Scientist: The target is a DUF3102 domain-containing protein from Acetobacteraceae.

Target sequence: MSRRLKLDAPPPAVLIEGDARVQALQSARTEPQRPEDYVSEISRLWSRAQGAFLEIGRLLIRAKDKLPHGMYVAAVEAELPFSSRTAYQLREAARWTMAGPVPLERLPGSYSTIYLLSTLEQPIFEAAEKEGLIRPELKRAELIEWRRKRIRGADLMIEKRDRLERLRRERARIEEEIRQLESELKQGE

Starting minibinder: MSKFEKLFLEVAKNAKSIEELIEILSKIDYKKARKKLKKTDEGYILTLESSESGLQQFFLDKKIRLEQIMYGDKIYDIEFKDGKYKLTSISN

Backbone model:
Amino acid sequence: MSRRLKLDAPPPAVLIEGDARVQALQSARTEPQRPEDYVSEISRLWSRAQGAFLEIGRLLIRAKDKLPHGMYVAAVEAELPFSSRTAYQLREAARWTMAGPVPLERLPGSYSTIYLLSTLEQPIFEAAEKEGLIRPELKRAELIEWRRKRIRGADLMIEKRDRLERLRRERARIEEEIRQLESELKQGE
Amino acid sequence: MSKFEKLFLEVAKNAKSIEELIEILSKIDYKKARKKLKKTDEGYILTLESSESGLQQFFLDKKIRLEQIMYGDKIYDIEFKDGKYKLTSISN
Repeated sequence: MSRRLKLDAPPPAVLIEGDARVQALQSARTEPQRPEDYVSEISRLWSRAQGAFLEIGRLLIRAKDKLPHGMYVAAVEAELPFSSRTAYQLREAARWTMAGPVPLERLPGSYSTIYLLSTLEQPIFEAAEKEGLIRPELKRAELIEWRRKRIRGADLMIEKRDRLERLRRERARIEEEIRQLESELKQGE
Repeated sequence: MSKFEKLFLEVAKNAKSIEELIEILSKIDYKKARKKLKKTDEGYILTLESSESGLQQFFLDKKIRLEQIMYGDKIYDIEFKDGKYKLTSISN
């Protein structure tokens, strides 16, 4: 969909492949000149590369499903420029995006961050969504630190509960000793 | 690579079973860590999570050889050759 439909029509006869003018037009990609133009083009290429990783993951899922296991490992995974563990993460990230709990445009670009999101248990995932954590700018380090803070909070609550239980047991011991002494003093009356 | 990561690699090199590896890790800094073991077609994924160390994942093959560590904000790809582990890449 483009403004091309509204542009001045170039002379059709001069846009033949192999023609120097056609080759110049094909080579005349907008060369970045300002810093923001470099940032824009590099960012676009980065985003496409990240999207390609999810496509790789989807293809790995299909290959694993369609090929005998020994053949998938020996003929596909072993010949790839990344480890079987990276292949696993790519498959899991892709599988999770296909299940669709979050639209693709709202997801972080990195497949490893998406993989970590896929490992969240449902209540934790819902908390992450509510807090606005899940967004395209999410870095894997931010997700890890967020999880760490949640564990710290849960650990603190457990520590408080354990302390309360210890205090209750001590109170019960003290109360029993008081009752015993009161009984002993009453008998001596 | 942290001192912990170097120690873990040394310990994993000598573990003879996944159960032995879990026991050894339980005695180091992970006594209070939440531990989860997942068996996969490729081997094992051991997940440890604590407030002190955060999330750590260890990806092991069926022979209990370490292939990848996810620790902090980094992923360490590891190769076992000639009886030794070699770090092959670090990524975020």

Every structure and effect here comes from computation, and none has been confirmed by experiment.

What does the first trial, E49→D + S53→Y in the binder, do?

Colleague: Predicted affinity decreases. E49 lies against target R147 and I151, forming a salt bridge with R147, while S53 only grazes target R148. The variant cannot be placed reliably. The shorter aspartate may fall short of R147, or tyrosine may crowd the loop.

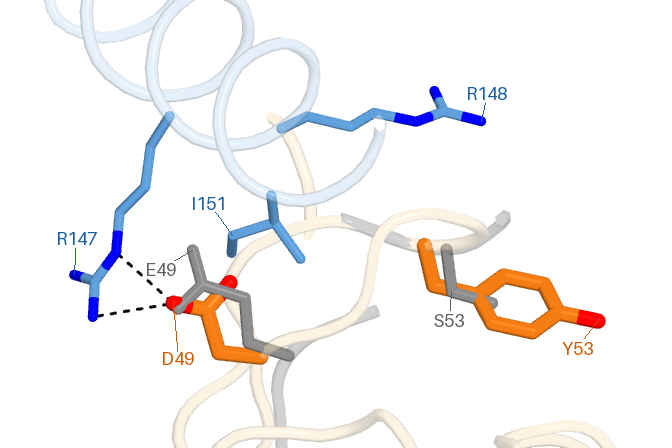
E49→D + S53→Y near target R147, R148 and I151, with old side chains gray, new ones orange and target residues blue. Only one of the repeated predictions is pictured each time, with dashes for its possible hydrogen bonds; the discussion ignores those that don't recur across predictions.

Scientist: What about G43→Y + L60→Q?

Colleague: The predicted effect is strongly negative. Loop residue G43 skims target R85, and L60 makes a backbone hydrogen bond to it. The variant's position is uncertain. Glutamine could make the same backbone bond, so lost leucine packing or crowding at 43 seems likelier.

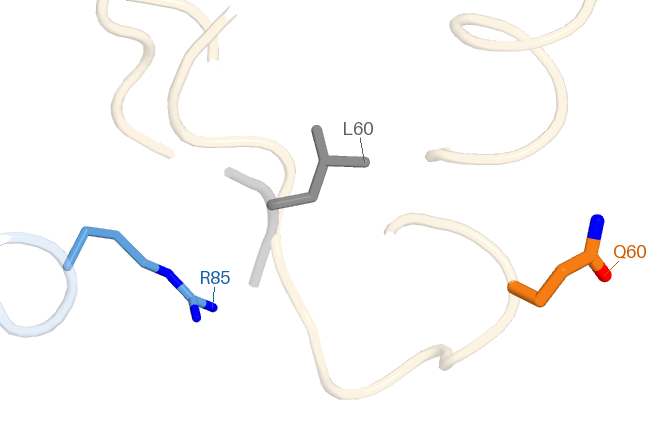
L60→Q near target R85, with the variant laid onto the parent's pose.

Scientist: And F59→K + I75→V?

Colleague: Predicted affinity is much lower, with no dependable binding mode. In the parent sequence, F59 rests against target R85 and I75 against target R140. Lysine would bring positive charge beside an arginine, and valine offers less surface, so either could be responsible.

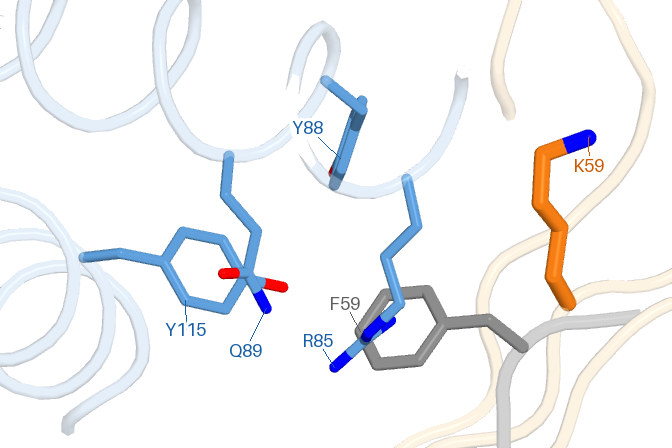
F59→K among target R85, Y88, Q89 and Y115.

Scientist: How does R34→K + N92→D fare?

Colleague: It is predicted to be tolerated, with little change. R34, on the first strand, has no consistent target partner here, and lysine just brushes target E121. Position 92 loses a marginal contact with target R140. The parent sequence stays.

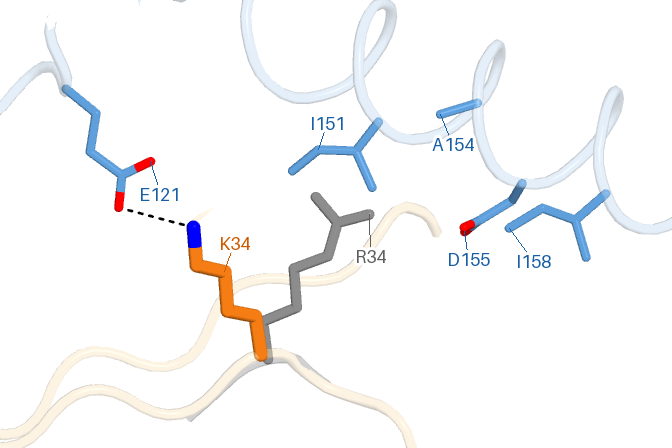
R34→K near target E121, I151 and D155.

Scientist: What happens with G43→E + Q57→V?

Colleague: The pair is predicted to destabilize the complex severely, leaving no reliable placement. G43 sits lightly by target R85, and Q57 by target Y115 and L116. Both replacements of G43 accompany large losses, so the loop may need glycine's flexibility, though neither is tested alone.

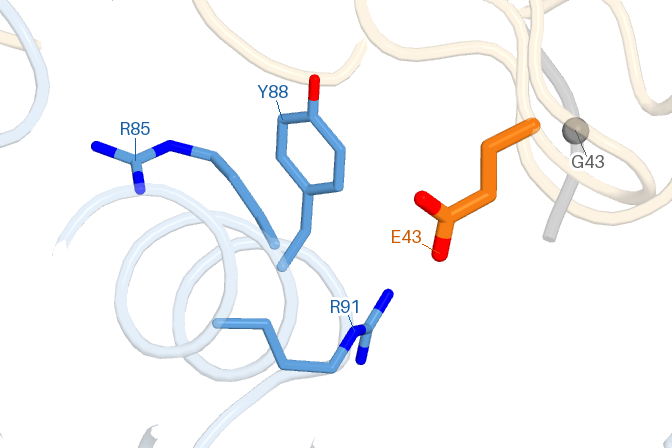
G43→E near target R85, Y88 and R91.

Scientist: And I45→L + D73→Y?

Colleague: Predicted affinity decreases. I45 leans on target Y88, while D73 touches target A141 and makes a backbone hydrogen bond to target R140. The variant's docking is uncertain. Leucine may suit the strand less well, or the loop may miss its small acidic residue.

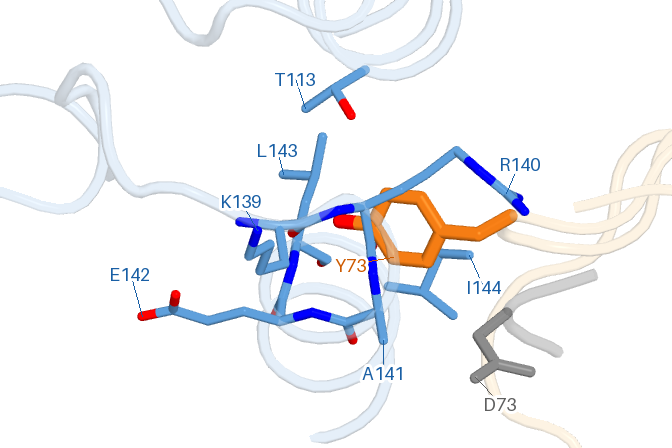
D73→Y near target R140, A141 and I144, with the variant laid onto the parent's pose.

Scientist: What does L55→Y do alone?

Colleague: Predicted affinity is essentially unchanged. On the third strand, leucine contacts target L116 and I144. Tyrosine keeps L116, trades I144 for target R147 and hydrogen-bonds to target T119, while binder F59 gains target Y115. Gains and losses apparently cancel, and leucine is retained.

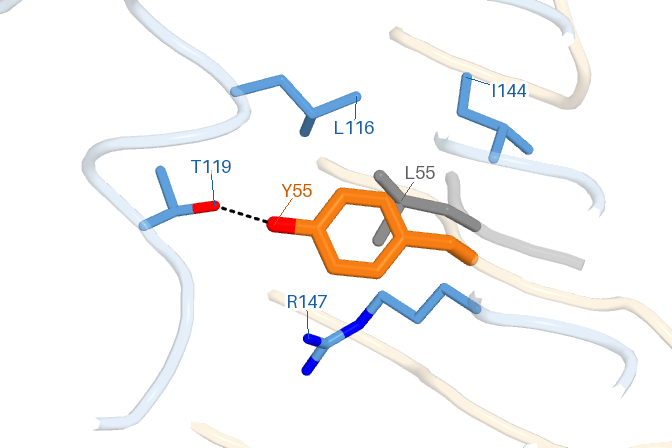
L55→Y among target L116, T119, I144 and R147.

Scientist: How about E52→R + G54→A?

Colleague: That is predicted to be highly damaging. E52 makes a backbone hydrogen bond to target R148, which G54 lightly touches. No convincing arrangement emerges for the variant. Arginine might repel R148, or alanine might restrict a turn that needs glycine.

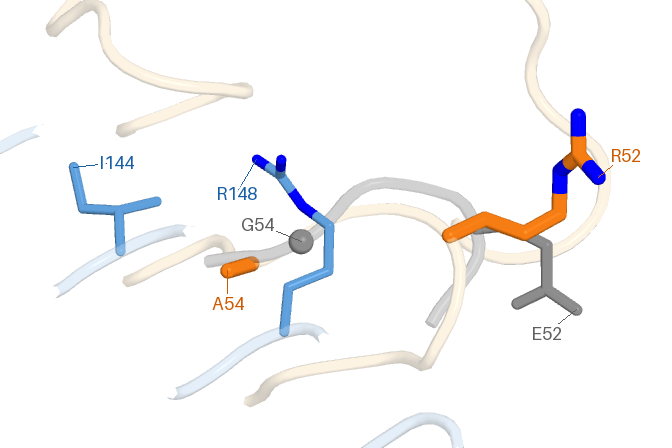
E52→R + G54→A near target I144 and R148.

Scientist: And S51→A + E52→K?

Colleague: The predicted effect is about neutral, so neither is kept. Alanine preserves contact with target I151 and R152 but loses serine's hydrogen bond to target D155. Both positions lose their backbone bonds to target R148. Since lysine is accommodated at 52, positive charge alone probably doesn't explain the previous trial.

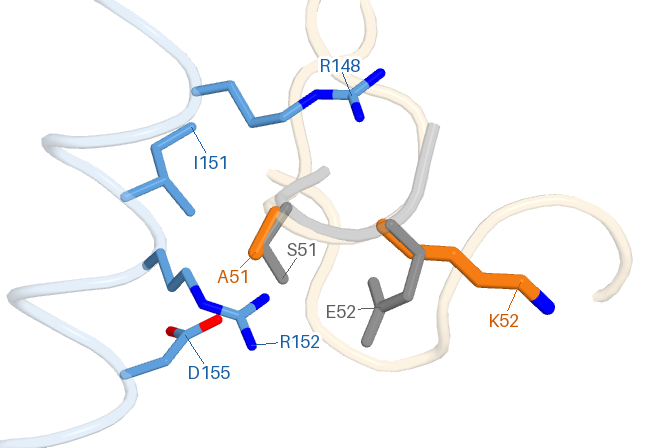
S51→A + E52→K near target R148, I151, R152 and D155.

Scientist: What comes of S51→Y + M70→S?

Colleague: Predicted affinity increases, and this becomes the parent sequence. Tyrosine keeps the backbone bond to target R148 and lies against R148 and R152, giving up target I151 and D155. M70 only skims target L116 and R140, whereas serine hydrogen-bonds to R140, although binder D73 loses its bond there. Aromatic rings pair well with arginine, but either mutation could supply the gain.

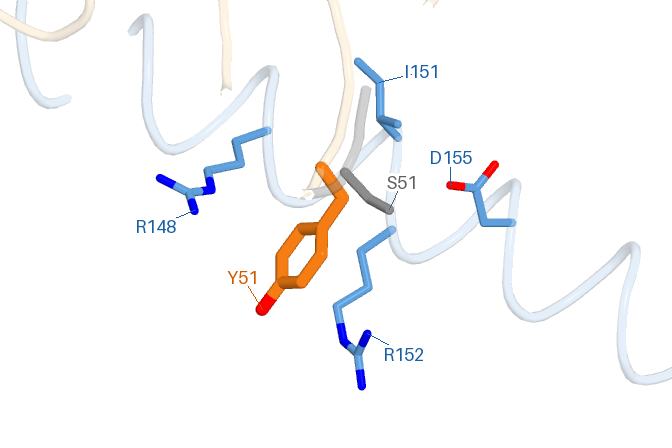
S51→Y near target R148, I151, R152 and D155.

Scientist: What about Q57→M?

Colleague: Predicted affinity drops sharply, and the binder has no reliable placement. Glutamine's faint contacts with target Y115 and L116 don't explain so large a loss. Valine here also accompanied a large drop, suggesting that this strand position needs a polar side chain.

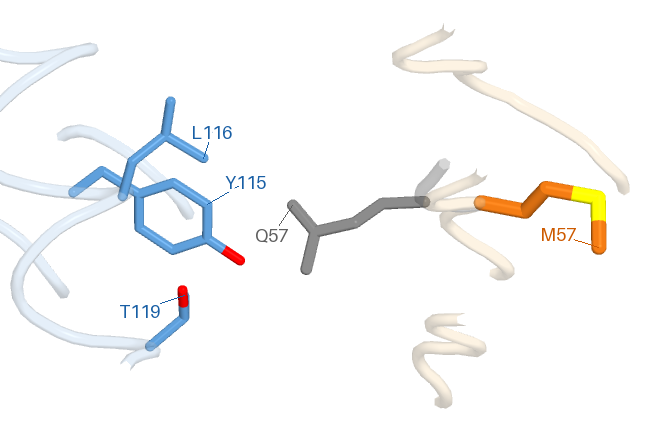
Q57→M near target Y115, L116 and T119.

Scientist: And L55→Y on the current parent sequence?

Colleague: It is predicted to destabilize the complex greatly. Leucine now contacts target L116, I144 and R147. Tyrosine again loses I144, this time without bonding to target T119. Binder Q57 gains a hydrogen bond to target Y115, but binder R34 and E49 lose packing against target I151 and R147, respectively. The ring's fit seems to depend on the surrounding sequence.

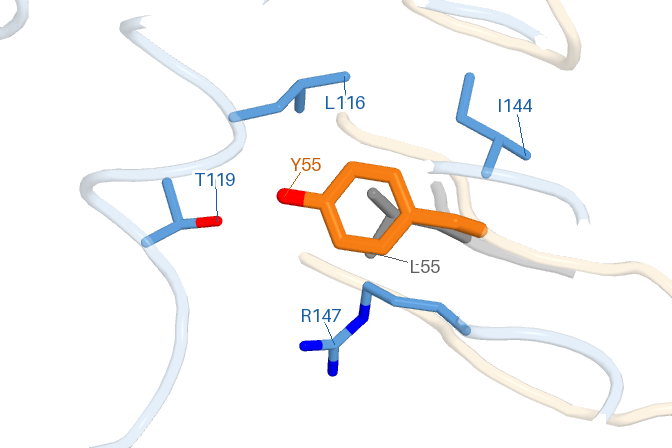
L55→Y among target L116, T119, I144 and R147.

Scientist: How does Y51→W + E52→D turn out?

Colleague: Predicted affinity is lower. Both positions keep their backbone bonds to target R148, but tryptophan rests only against target R152, losing the R148 packing. The larger ring may fit less well, though the shorter acid could contribute.

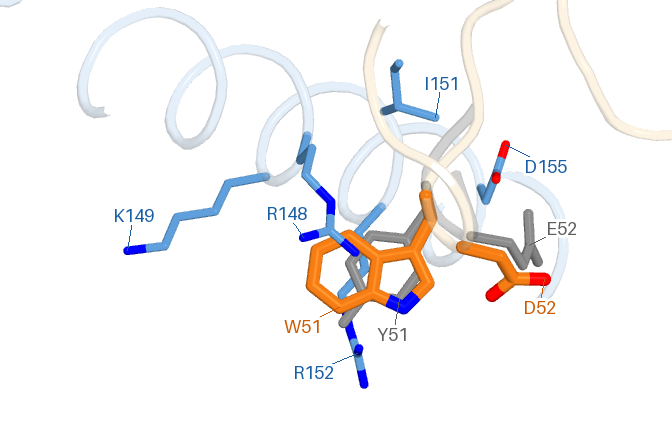
Y51→W + E52→D near target R148, I151, R152 and D155.

Scientist: What does T40→D do?

Colleague: It is predicted to stabilize the complex and is carried forward. In this parent sequence, threonine merely grazes target R85 and Y88, while aspartate forms a salt bridge with R85. Binder Y44 gains a backbone bond to R85, and binder D73 recovers its bond to target R140. The complementary charge probably anchors this loop.

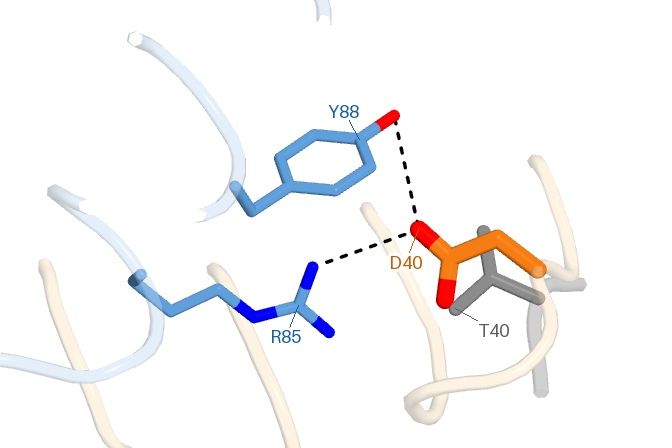
T40→D near target R85 and Y88.

Scientist: And L9→K + S53→T?

Colleague: The pair is predicted to be advantageous, and both join the parent sequence. Neither position 9, in the first helix, nor loop position 53 touches the target consistently before or after. Contacts don't explain this gain.

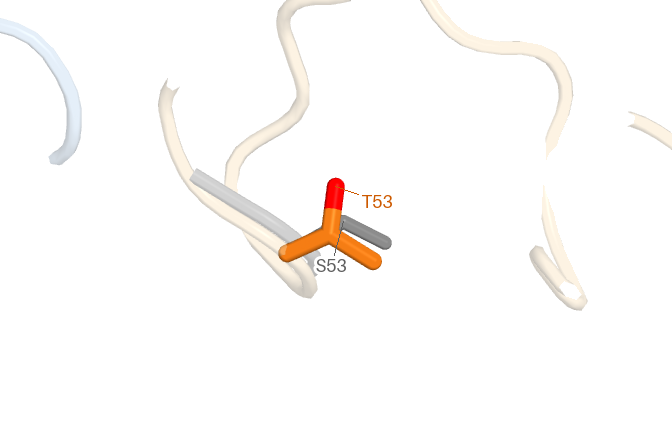
S53→T, with no target residue close enough to draw.

Scientist: What about K38→R + Y51→F?

Colleague: The predicted effect is strongly negative. Position 38 loses its light touch on target Y88, while phenylalanine keeps tyrosine's contacts with target R148 and R152. Elsewhere, binder R34 loses target I151 and its salt bridge with target D155, and binder F59 loses Y88. Those wider losses may matter, but can't be assigned to either mutation.

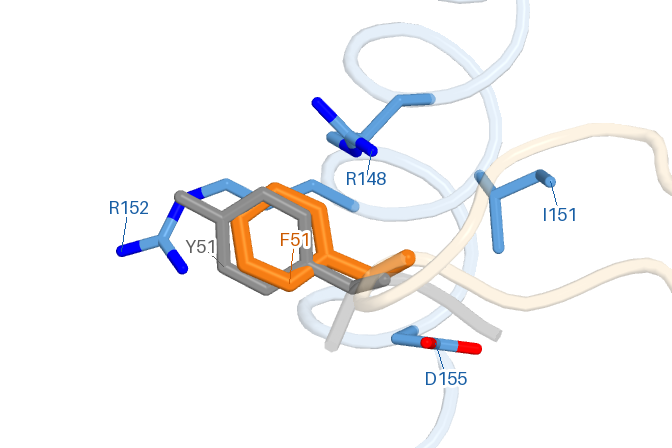
Y51→F near target R148, I151, R152 and D155.

Scientist: How does R34→Q + E42→P fare?

Colleague: Predicted affinity decreases greatly, with no trustworthy placement. R34 lies against target I151 and pairs with target D155. E42 pairs with target R91, despite sitting near the like-charged target E77. Neither replacement can form a salt bridge, and proline may also distort the loop.

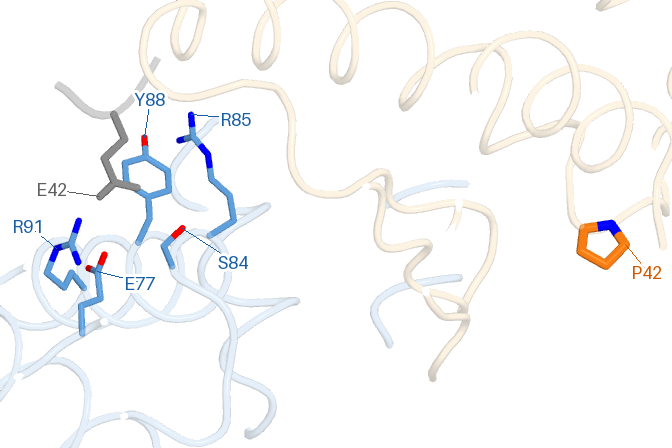
E42→P near target E77, R85 and R91, with the variant laid onto the parent's pose.

Scientist: And S26→K + R34→K?

Colleague: Predicted affinity is lower. Position 26, in the second helix, makes no steady target contact either way. Lysine at 34 loses arginine's contacts with target I151 and D155. That swap was probably tolerated earlier because R34 had no such partners then.

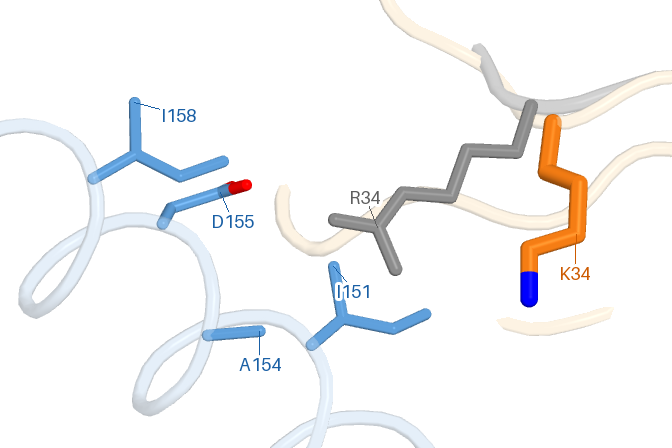
R34→K near target I151, A154, D155 and I158.

Scientist: Which design comes out best overall?

Colleague: The one carrying L9→K + T40→D + S51→Y + S53→T + M70→S. Its predicted affinity is far higher than the starting design's, and its interface is modelled with confidence.

Final sequence: MSKFEKLFKEVAKNAKSIEELIEILSKIDYKKARKKLKKDDEGYILTLESYETGLQQFFLDKKIRLEQISYGDKIYDIEFKDGKYKLTSISN

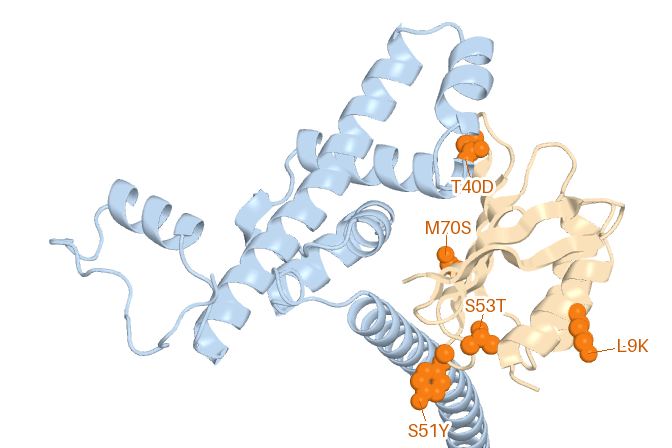
The final complex, with the target pale blue, the binder pale orange and side chains that differ from the start as orange spheres.

Scientist: What does this target want from a binder?

Colleague: The predictions favor acidic side chains facing its basic residues: binder D40 and E67 at target R85, D41 at K64, E42 at R91 and E49 at R147. Target D155 and E121 take basic partners, binder R34 and K36.

They also favor close packing, with binder F59 against target R85, Y88 and Y115, I45 against Y88, L55 against L116 and Y51 against R148 and R152. Target R140 takes the small polar S70, D73's backbone and nonpolar I75, while binder Q68 hydrogen-bonds to target Q89.

The clearest things to avoid are methionine at binder position 57 and, in the later background, tyrosine at 55. Paired mutations also argue, less conclusively, against replacing glycines 43 and 54, changing Y51's ring, or losing the salt bridges at 34, 42 and 49.